# Designing a minibinder for a Mesotoga maturase-domain protein

A tryptophan sits on one of the target's helices, with tyrosines a turn away and many arginines and lysines in the surrounding site. The target is a group II intron maturase-specific domain-containing protein from unclassified Mesotoga, and the sequence shown may be just one domain of it.

Target sequence: MRQKIRRMRLQTKSYLSIEELSERINPVIRGWINYYGHFRRFEMYTVLSRLNKALVHWVRNKYKKRRGLTKASKWLKALARREPHLFVHWTMGIFYMAG

Starting binder, 94 residues: MSKLEKALENPNDPDLMDDALEEVKREYKKKGKKGLDRFLEFVKSIDLSDLPEVIVDFIDAAIEVIEETDDPEEKQEGLIAVILLMIIGKAVAQ

Structures and effects on binding alike are computed, so they are plausible guesses rather than measurements. Each variant makes two substitutions in the working design, the best so far, and is compared with it.

## Helix 4 and the surrounding scaffold

The starting binder has no reliable placement on the target, so its residues have no known partners. Do Ile46→Met in a loop and Ala61→Ser in helix 4 leave predicted binding intact? No, they impair it. The variant is also unplaced, so contacts cannot say why.

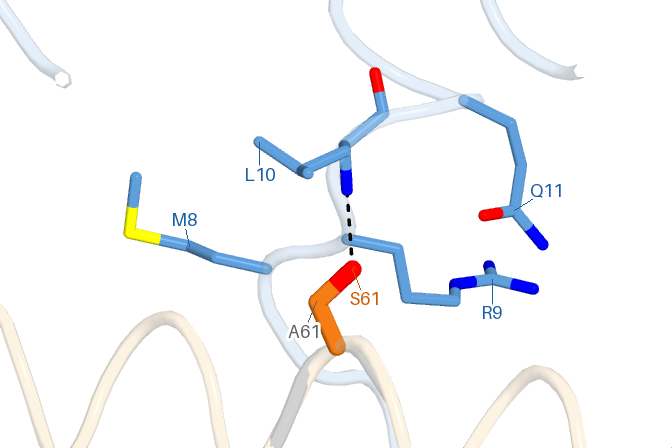
Binder Ala61→Ser by target Met8, Arg9, Leu10 and Gln11, with the old binder overlaid on the new pose, the old side chain gray, the new one orange and target residues blue. Throughout, dashed lines are the polar contacts of just the one model drawn; a bond that most other predictions lack is treated as absent in the text.

Would the binder substitutions Asp13→Glu in a loop and Glu74→Ile in helix 5 be a gain or a loss? A predicted loss. One lengthens an acid and the other removes one, but no dependable interface emerges to explain the result.

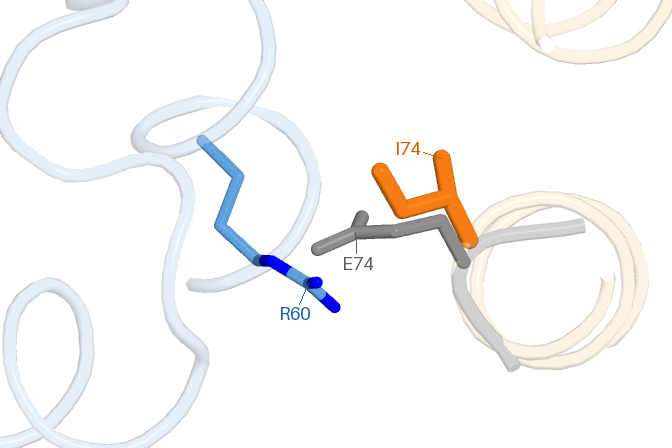
Binder Glu74→Ile near target Arg60, with the old binder overlaid on the new pose.

Do Pro14→Arg in binder helix 2 and Leu84→Asn in helix 5 strengthen or weaken the modelled complex? They weaken it. Both make the binder more polar, and its position stays uncertain.

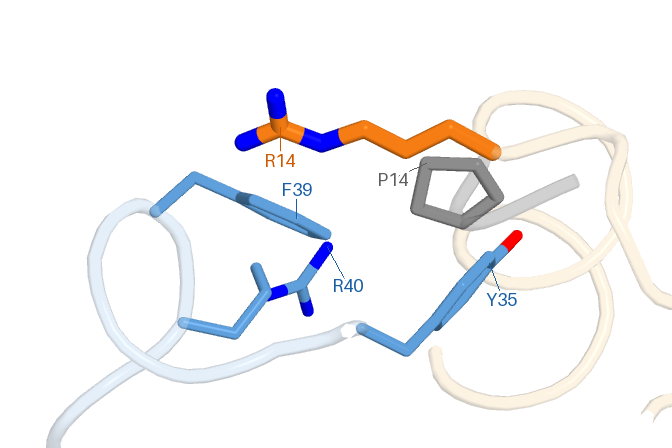
Binder Pro14→Arg with target Tyr35, Phe39 and Arg40.

Does predicted binding survive Pro11→Tyr in a binder loop and Phe58→Tyr in helix 4? It suffers. The variant finds no settled pose, so neither tyrosine can be singled out.

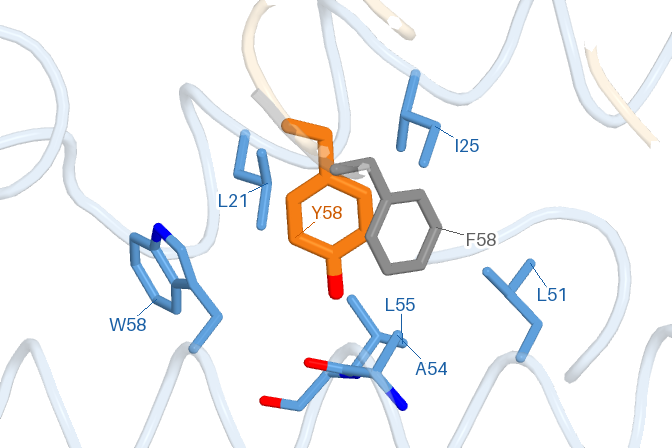
Binder Phe58→Tyr with target Leu21, Ile25, Leu51 and Leu55.

Would Pro14→Trp and Leu21→Arg, both in binder helix 2, help or hurt? They hurt computed binding, again without trustworthy contacts to interpret. The starting sequence remains the working design.

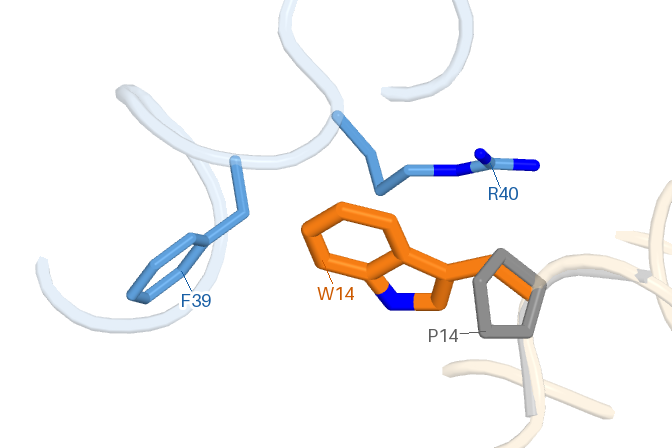
Binder Pro14→Trp by target Phe39 and Arg40, with the old binder overlaid on the new pose.

Do Phe58→Trp in binder helix 4 and Ile88→Phe in helix 5 strengthen or weaken the modelled complex? They strengthen it, and both are carried forward. A defined pose appears: binder Trp58 rests against target Ile29 and Leu51, while binder Phe88 lies across target Gly31, Trp32, Tyr35 and Tyr36. Glycine's missing side chain probably leaves room for a flat ring among the target's aromatics. Both larger residues may bury more nonpolar surface, though their contributions cannot be separated.

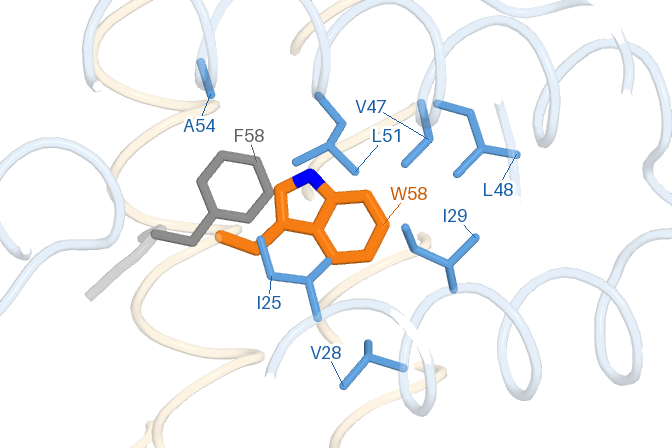
Binder Phe58→Trp among target Ile25, Val28, Ile29, Val47, Leu48 and Leu51.

## Helix 2 and target Arg40

Binder Asp18 forms a salt bridge with target Arg40, while Glu23, also in helix 2, has no lasting partner. Do Asp18→Glu and Glu23→Asp leave predicted binding intact? No, they impair it. Glu18 keeps the bridge and Asp23 stays unengaged, so the contacts do not explain the loss.

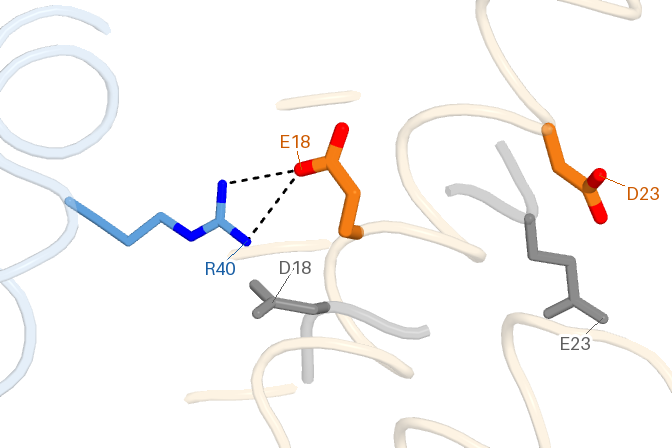
Binder Asp18→Glu and Glu23→Asp with target Arg40.

## The helix 4 face and its flanks

In binder helix 4, Ala61 grazes target Leu10 and Ala54, and Val65 leans on target Lys53. Would Ala61→Ser with Val65→Asp be a gain or a loss? A large predicted gain, and both join the working design.

Ser61 hydrogen-bonds to target Gln11 and the backbone of Leu10. Asp65 stays against Lys53, where a negative charge plausibly suits, although no salt bridge appears. Binder Trp58 gains target Leu10 and Trp32, and binder Asp57 gains target Met8. In exchange, binder Glu68, Glu74 and Leu84 lose target His57, Lys53 and Trp32, respectively. The same serine was in an earlier losing variant, so any benefit probably depends on its companion substitution or on an already seated helix.

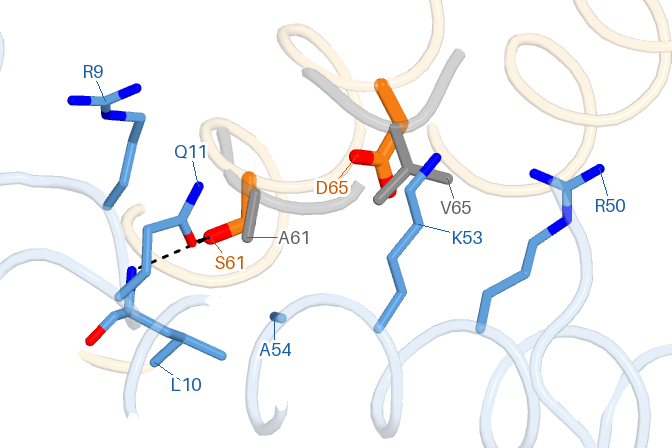
Binder Ala61→Ser and Val65→Asp with target Leu10, Gln11, Lys53 and Ala54.

Binder Trp58 now fills a pocket of target Leu10, Val28, Trp32, Val47, Leu48 and Leu51, and Asp65 meets target Lys53. Do the reversions Trp58→Phe and Asp65→Val strengthen or weaken the modelled complex? They weaken it greatly. Phe58 reaches only Leu10, Trp32 and Leu51 of that pocket, and Val65 moves to target His57. Binder Glu74 regains its bridge to target Lys53 without rescuing the variant. An underfilled pocket is a likely cause, though the lost charge may also matter.

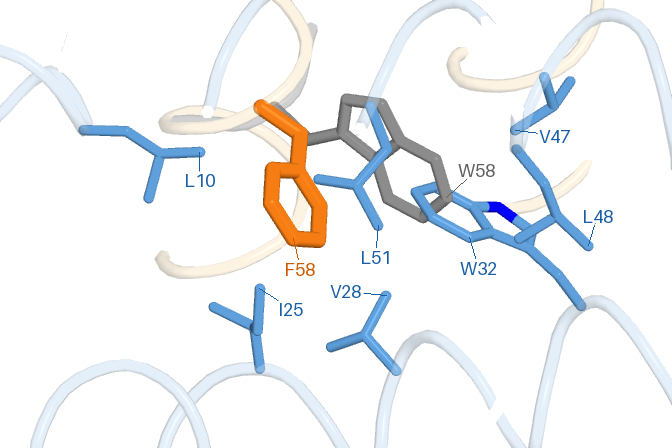
Binder Trp58→Phe among target Leu10, Val28, Trp32, Val47, Leu48 and Leu51.

Binder Val54 nestles against target Arg24, Ile25 and Val28, and Ser61 bonds to target Leu10 and Gln11. Do Val54→Tyr and Ser61→Trp preserve predicted binding? No, they impair it severely, and the pose becomes unreliable. These close-fitting helix 4 positions may lack room for rings, and the serine hydroxyl is gone too.

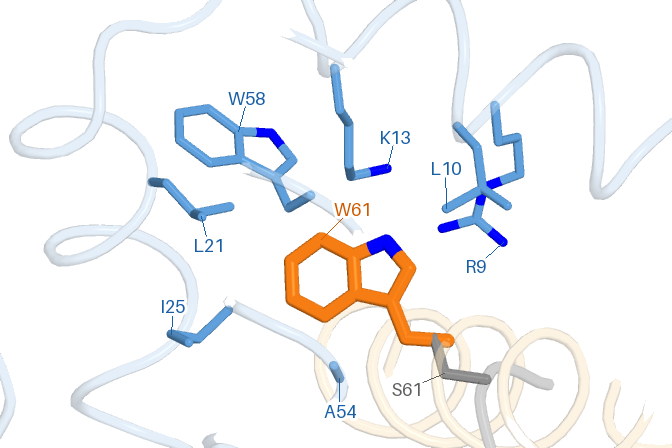
Binder Ser61→Trp with target Arg9, Leu10, Lys13, Leu21 and Ile25.

Met17 in binder helix 2 lies on target Tyr36, Phe39 and Arg40, while Gly78 in helix 5 just brushes target Arg50. Would Met17→Tyr and Gly78→Glu be a gain or a loss? A large predicted loss.

Tyr17 hydrogen-bonds to Arg40 but leaves the aromatics, and Glu78 forms salt bridges with target Arg50 and Lys53. The pose shifts, separating binder Val54 from target Val28 and binder Trp58 from target Leu10. The new polar contacts apparently fail to repay the disturbed packing.

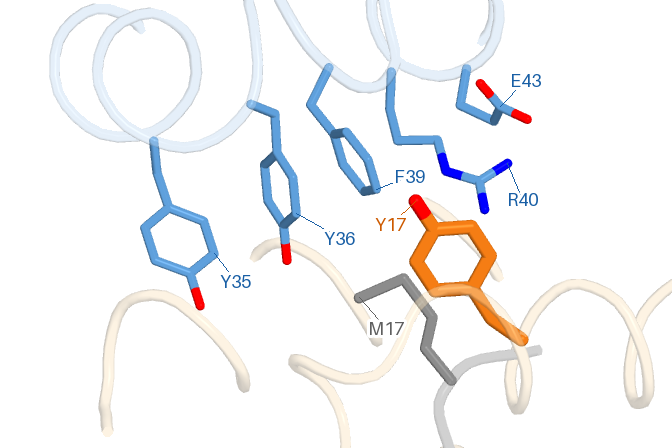
Binder Met17→Tyr with target Tyr35, Tyr36, Phe39, Arg40 and Glu43.

Binder Trp58 occupies the nonpolar pocket, while Glu64 pairs with target Arg9 and hydrogen-bonds to target Gln11. Do Trp58→Tyr and Glu64→Asp tighten or loosen the modelled complex? They loosen it sharply, leaving no credible placement. Tyrosine is smaller and would bring a hydroxyl into greasy surroundings, while aspartate has less reach than glutamate. Either could contribute.

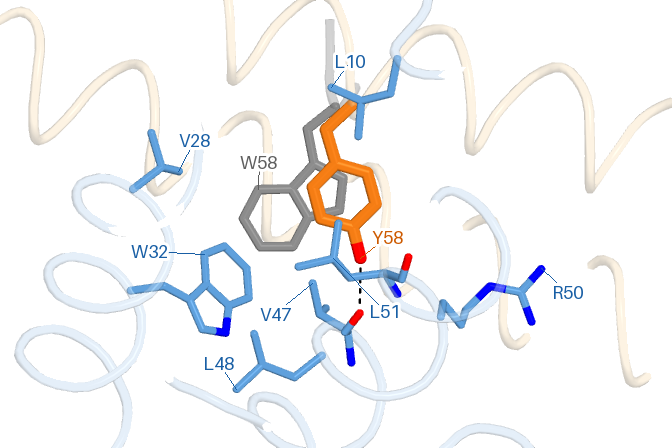
Binder Trp58→Tyr among target Leu10, Val28, Trp32, Val47 and Leu51.

## The basic stretch near the target's N terminus

Neither Glu23 in binder helix 2 nor Lys44 in helix 3 touches the target consistently. Do Glu23→Asp and Lys44→Val leave predicted binding intact? Yes, and they improve it, so both are kept.

Asp23 still has no partner, and Val44 only skims target Arg7. Elsewhere, binder Phe88 gains target Val28, and binder Asp57 loses its packing against target Lys13. Removing a positive charge near Arg7 may ease repulsion, but the contacts explain little. Asp23 has now appeared in both a loss and a gain, so its own effect is unknown.

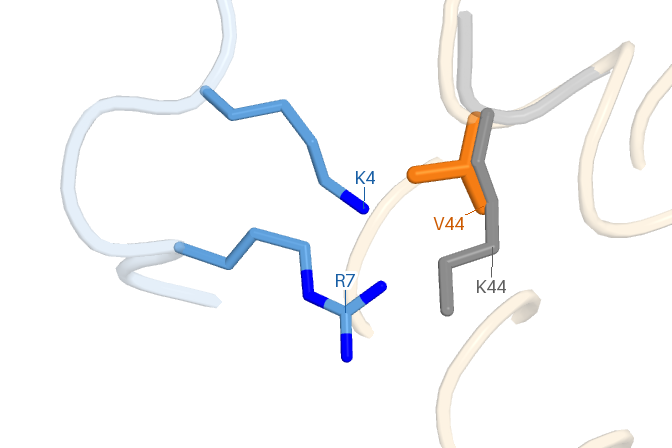
Binder Lys44→Val near target Lys4 and Arg7.

Binder Asp47, in a loop, has no regular partner, whereas Glu53 in helix 4 forms a salt bridge with target Lys13. Would Asp47→Ser and Glu53→Asn be a gain or a loss? A large predicted loss, with no dependable pose. Asparagine cannot keep that ion pair, and removing both acids probably reduces attraction to this positively charged target.

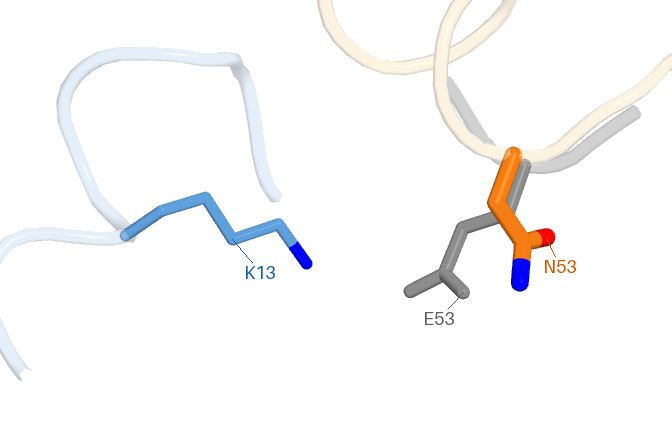
Binder Glu53→Asn by target Lys13, with the variant overlaid on the earlier design's pose.

## Helix 5 and the aromatic patch

Binder Glu67 in helix 4 pairs with target Arg7, and Phe88 in helix 5 covers target Val28, Gly31, Trp32, Tyr35 and Tyr36. Do Glu67→Lys and Phe88→Thr strengthen or weaken the modelled complex? They weaken it greatly, and the binder loses its defined position. Lysine would face a like charge, and threonine is probably too small to cover the patch. The two effects cannot be told apart.

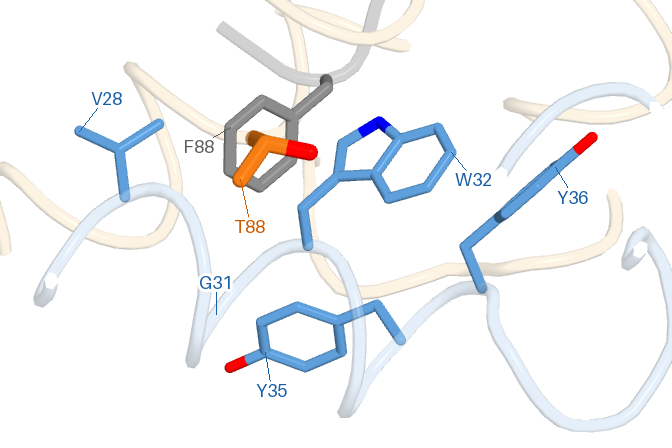
Binder Phe88→Thr with target Val28, Gly31, Trp32, Tyr35 and Tyr36.

Binder Asp65 rests on target Lys53, and Leu85 on target Trp32 and Val47. Does predicted binding withstand Asp65→Glu and Leu85→Pro? No, it falls steeply, and no clear pose remains. Proline is the likelier culprit, since it removes leucine's bulk and tends to break a helix, but the longer acid is not tested alone.

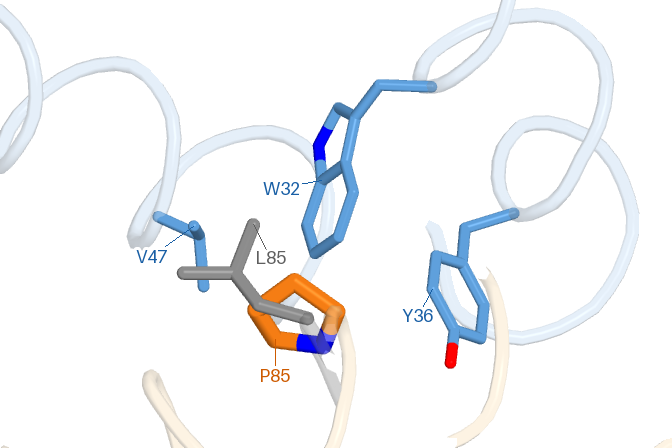
Binder Leu85→Pro by target Trp32, Tyr36 and Val47, with the variant overlaid on the earlier design's pose.

Asn12, in a binder loop, hydrogen-bonds to target Tyr35. Binder Leu84 lies against target Tyr36 and Glu43, and its backbone bonds to that tyrosine. Would Asn12→Val and Leu84→Asn help or hurt? They hurt computed binding badly, leaving the placement uncertain. Valine's side chain cannot hydrogen-bond, and asparagine probably packs poorly on a ring. Both variants carrying Leu84→Asn have lost ground, though neither isolates it.

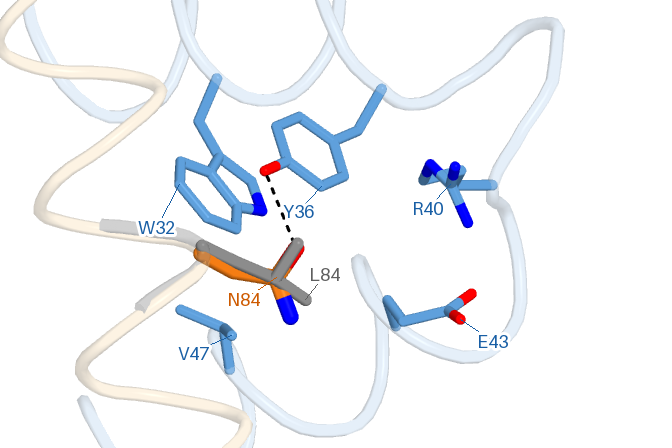
Binder Leu84→Asn with target Trp32, Tyr36, Arg40, Glu43 and Val47.

## The far end of helix 4

Binder Glu64 engages target Arg9 and Gln11, while Glu68 has no persistent contact. Do Glu64→Arg and Glu68→Leu strengthen or weaken the modelled complex? They do neither appreciably, and the working design stands. Arg64 lies along Arg9 despite their like charges, and Leu68 stays unengaged. Arginines can stack, which may offset the repulsion, and the original salt bridge seems dispensable here.

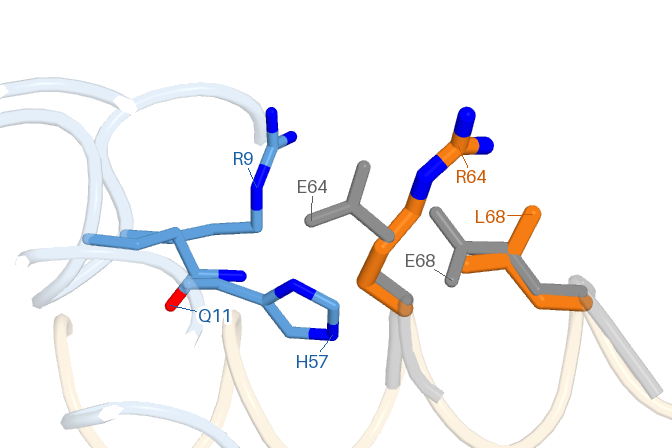
Binder Glu64→Arg and Glu68→Leu with target Arg9, Gln11 and His57.

Binder Asp65 touches target Lys53, and Ile87 in helix 5 lightly meets target Tyr35 and Tyr36. Do Asp65→Trp and Ile87→Gln leave predicted binding intact? No, they impair it greatly. Trp65 spreads over target Arg50 and Lys53, and Gln87 hydrogen-bonds to Tyr36. However, binder Met17 loses target Tyr36 and Phe39, and binder Trp58 loses target Trp32. The added contacts seem to cost more valuable packing, as well as an acid beside basic residues.

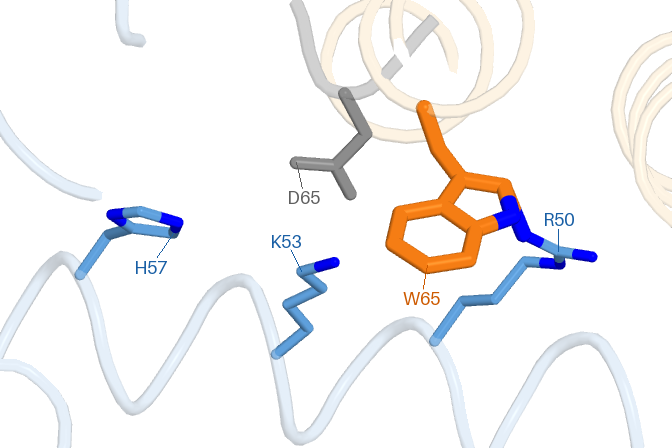
Binder Asp65→Trp with target Arg50, Lys53 and His57.

## The whole interface

The best design carries Glu23→Asp, Lys44→Val, Phe58→Trp, Ala61→Ser, Val65→Asp and Ile88→Phe. It is predicted to bind far better than the start, through a confidently modelled interface.

Final sequence: MSKLEKALENPNDPDLMDDALEDVKREYKKKGKKGLDRFLEFVVSIDLSDLPEVIVDWIDSAIEDIEETDDPEEKQEGLIAVILLMIFGKAVAQ

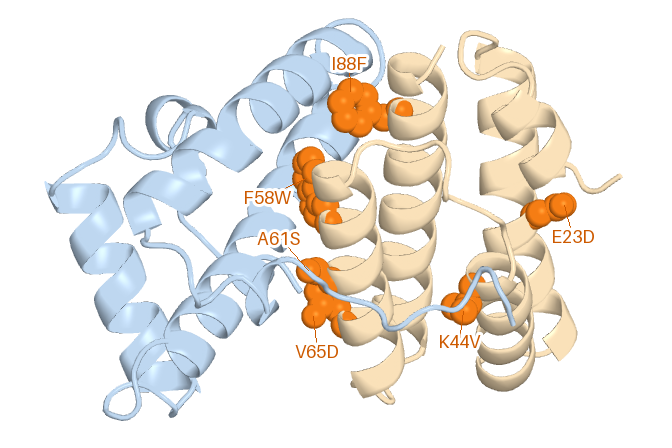
The final complex, with the target pale blue, the binder pale orange and the side chains that differ from the start as orange spheres.

What does this target want from a binder? The predictions favor aromatic anchors around target Trp32: tryptophan at binder position 58 to fill the nonpolar pocket, and phenylalanine at 88 to lie over target Gly31 beside the tyrosines. Moderately sized nonpolar residues, binder Met17, Val54, Leu84 and Leu85, extend that packing.

Around this core, they favor a small hydrogen-bonding serine at binder position 61, aspartate at 65 beside target Lys53, and asparagine at 12 by target Tyr35. Binder acids at 18, 53, 67 and 74 meet target Arg40, Lys13, Arg7 and Arg50, respectively, while the acid at 64 appears replaceable.

They disfavor smaller residues at the anchors, bulky rings at binder positions 17, 54, 61 or 65, asparagine at 84, proline at 85, and giving up the acids at 53 or 67. Because substitutions come in pairs, each of these preferences is an inference. Across the variants, predicted binding fares best when new polar contacts arrive with the nonpolar core still in place.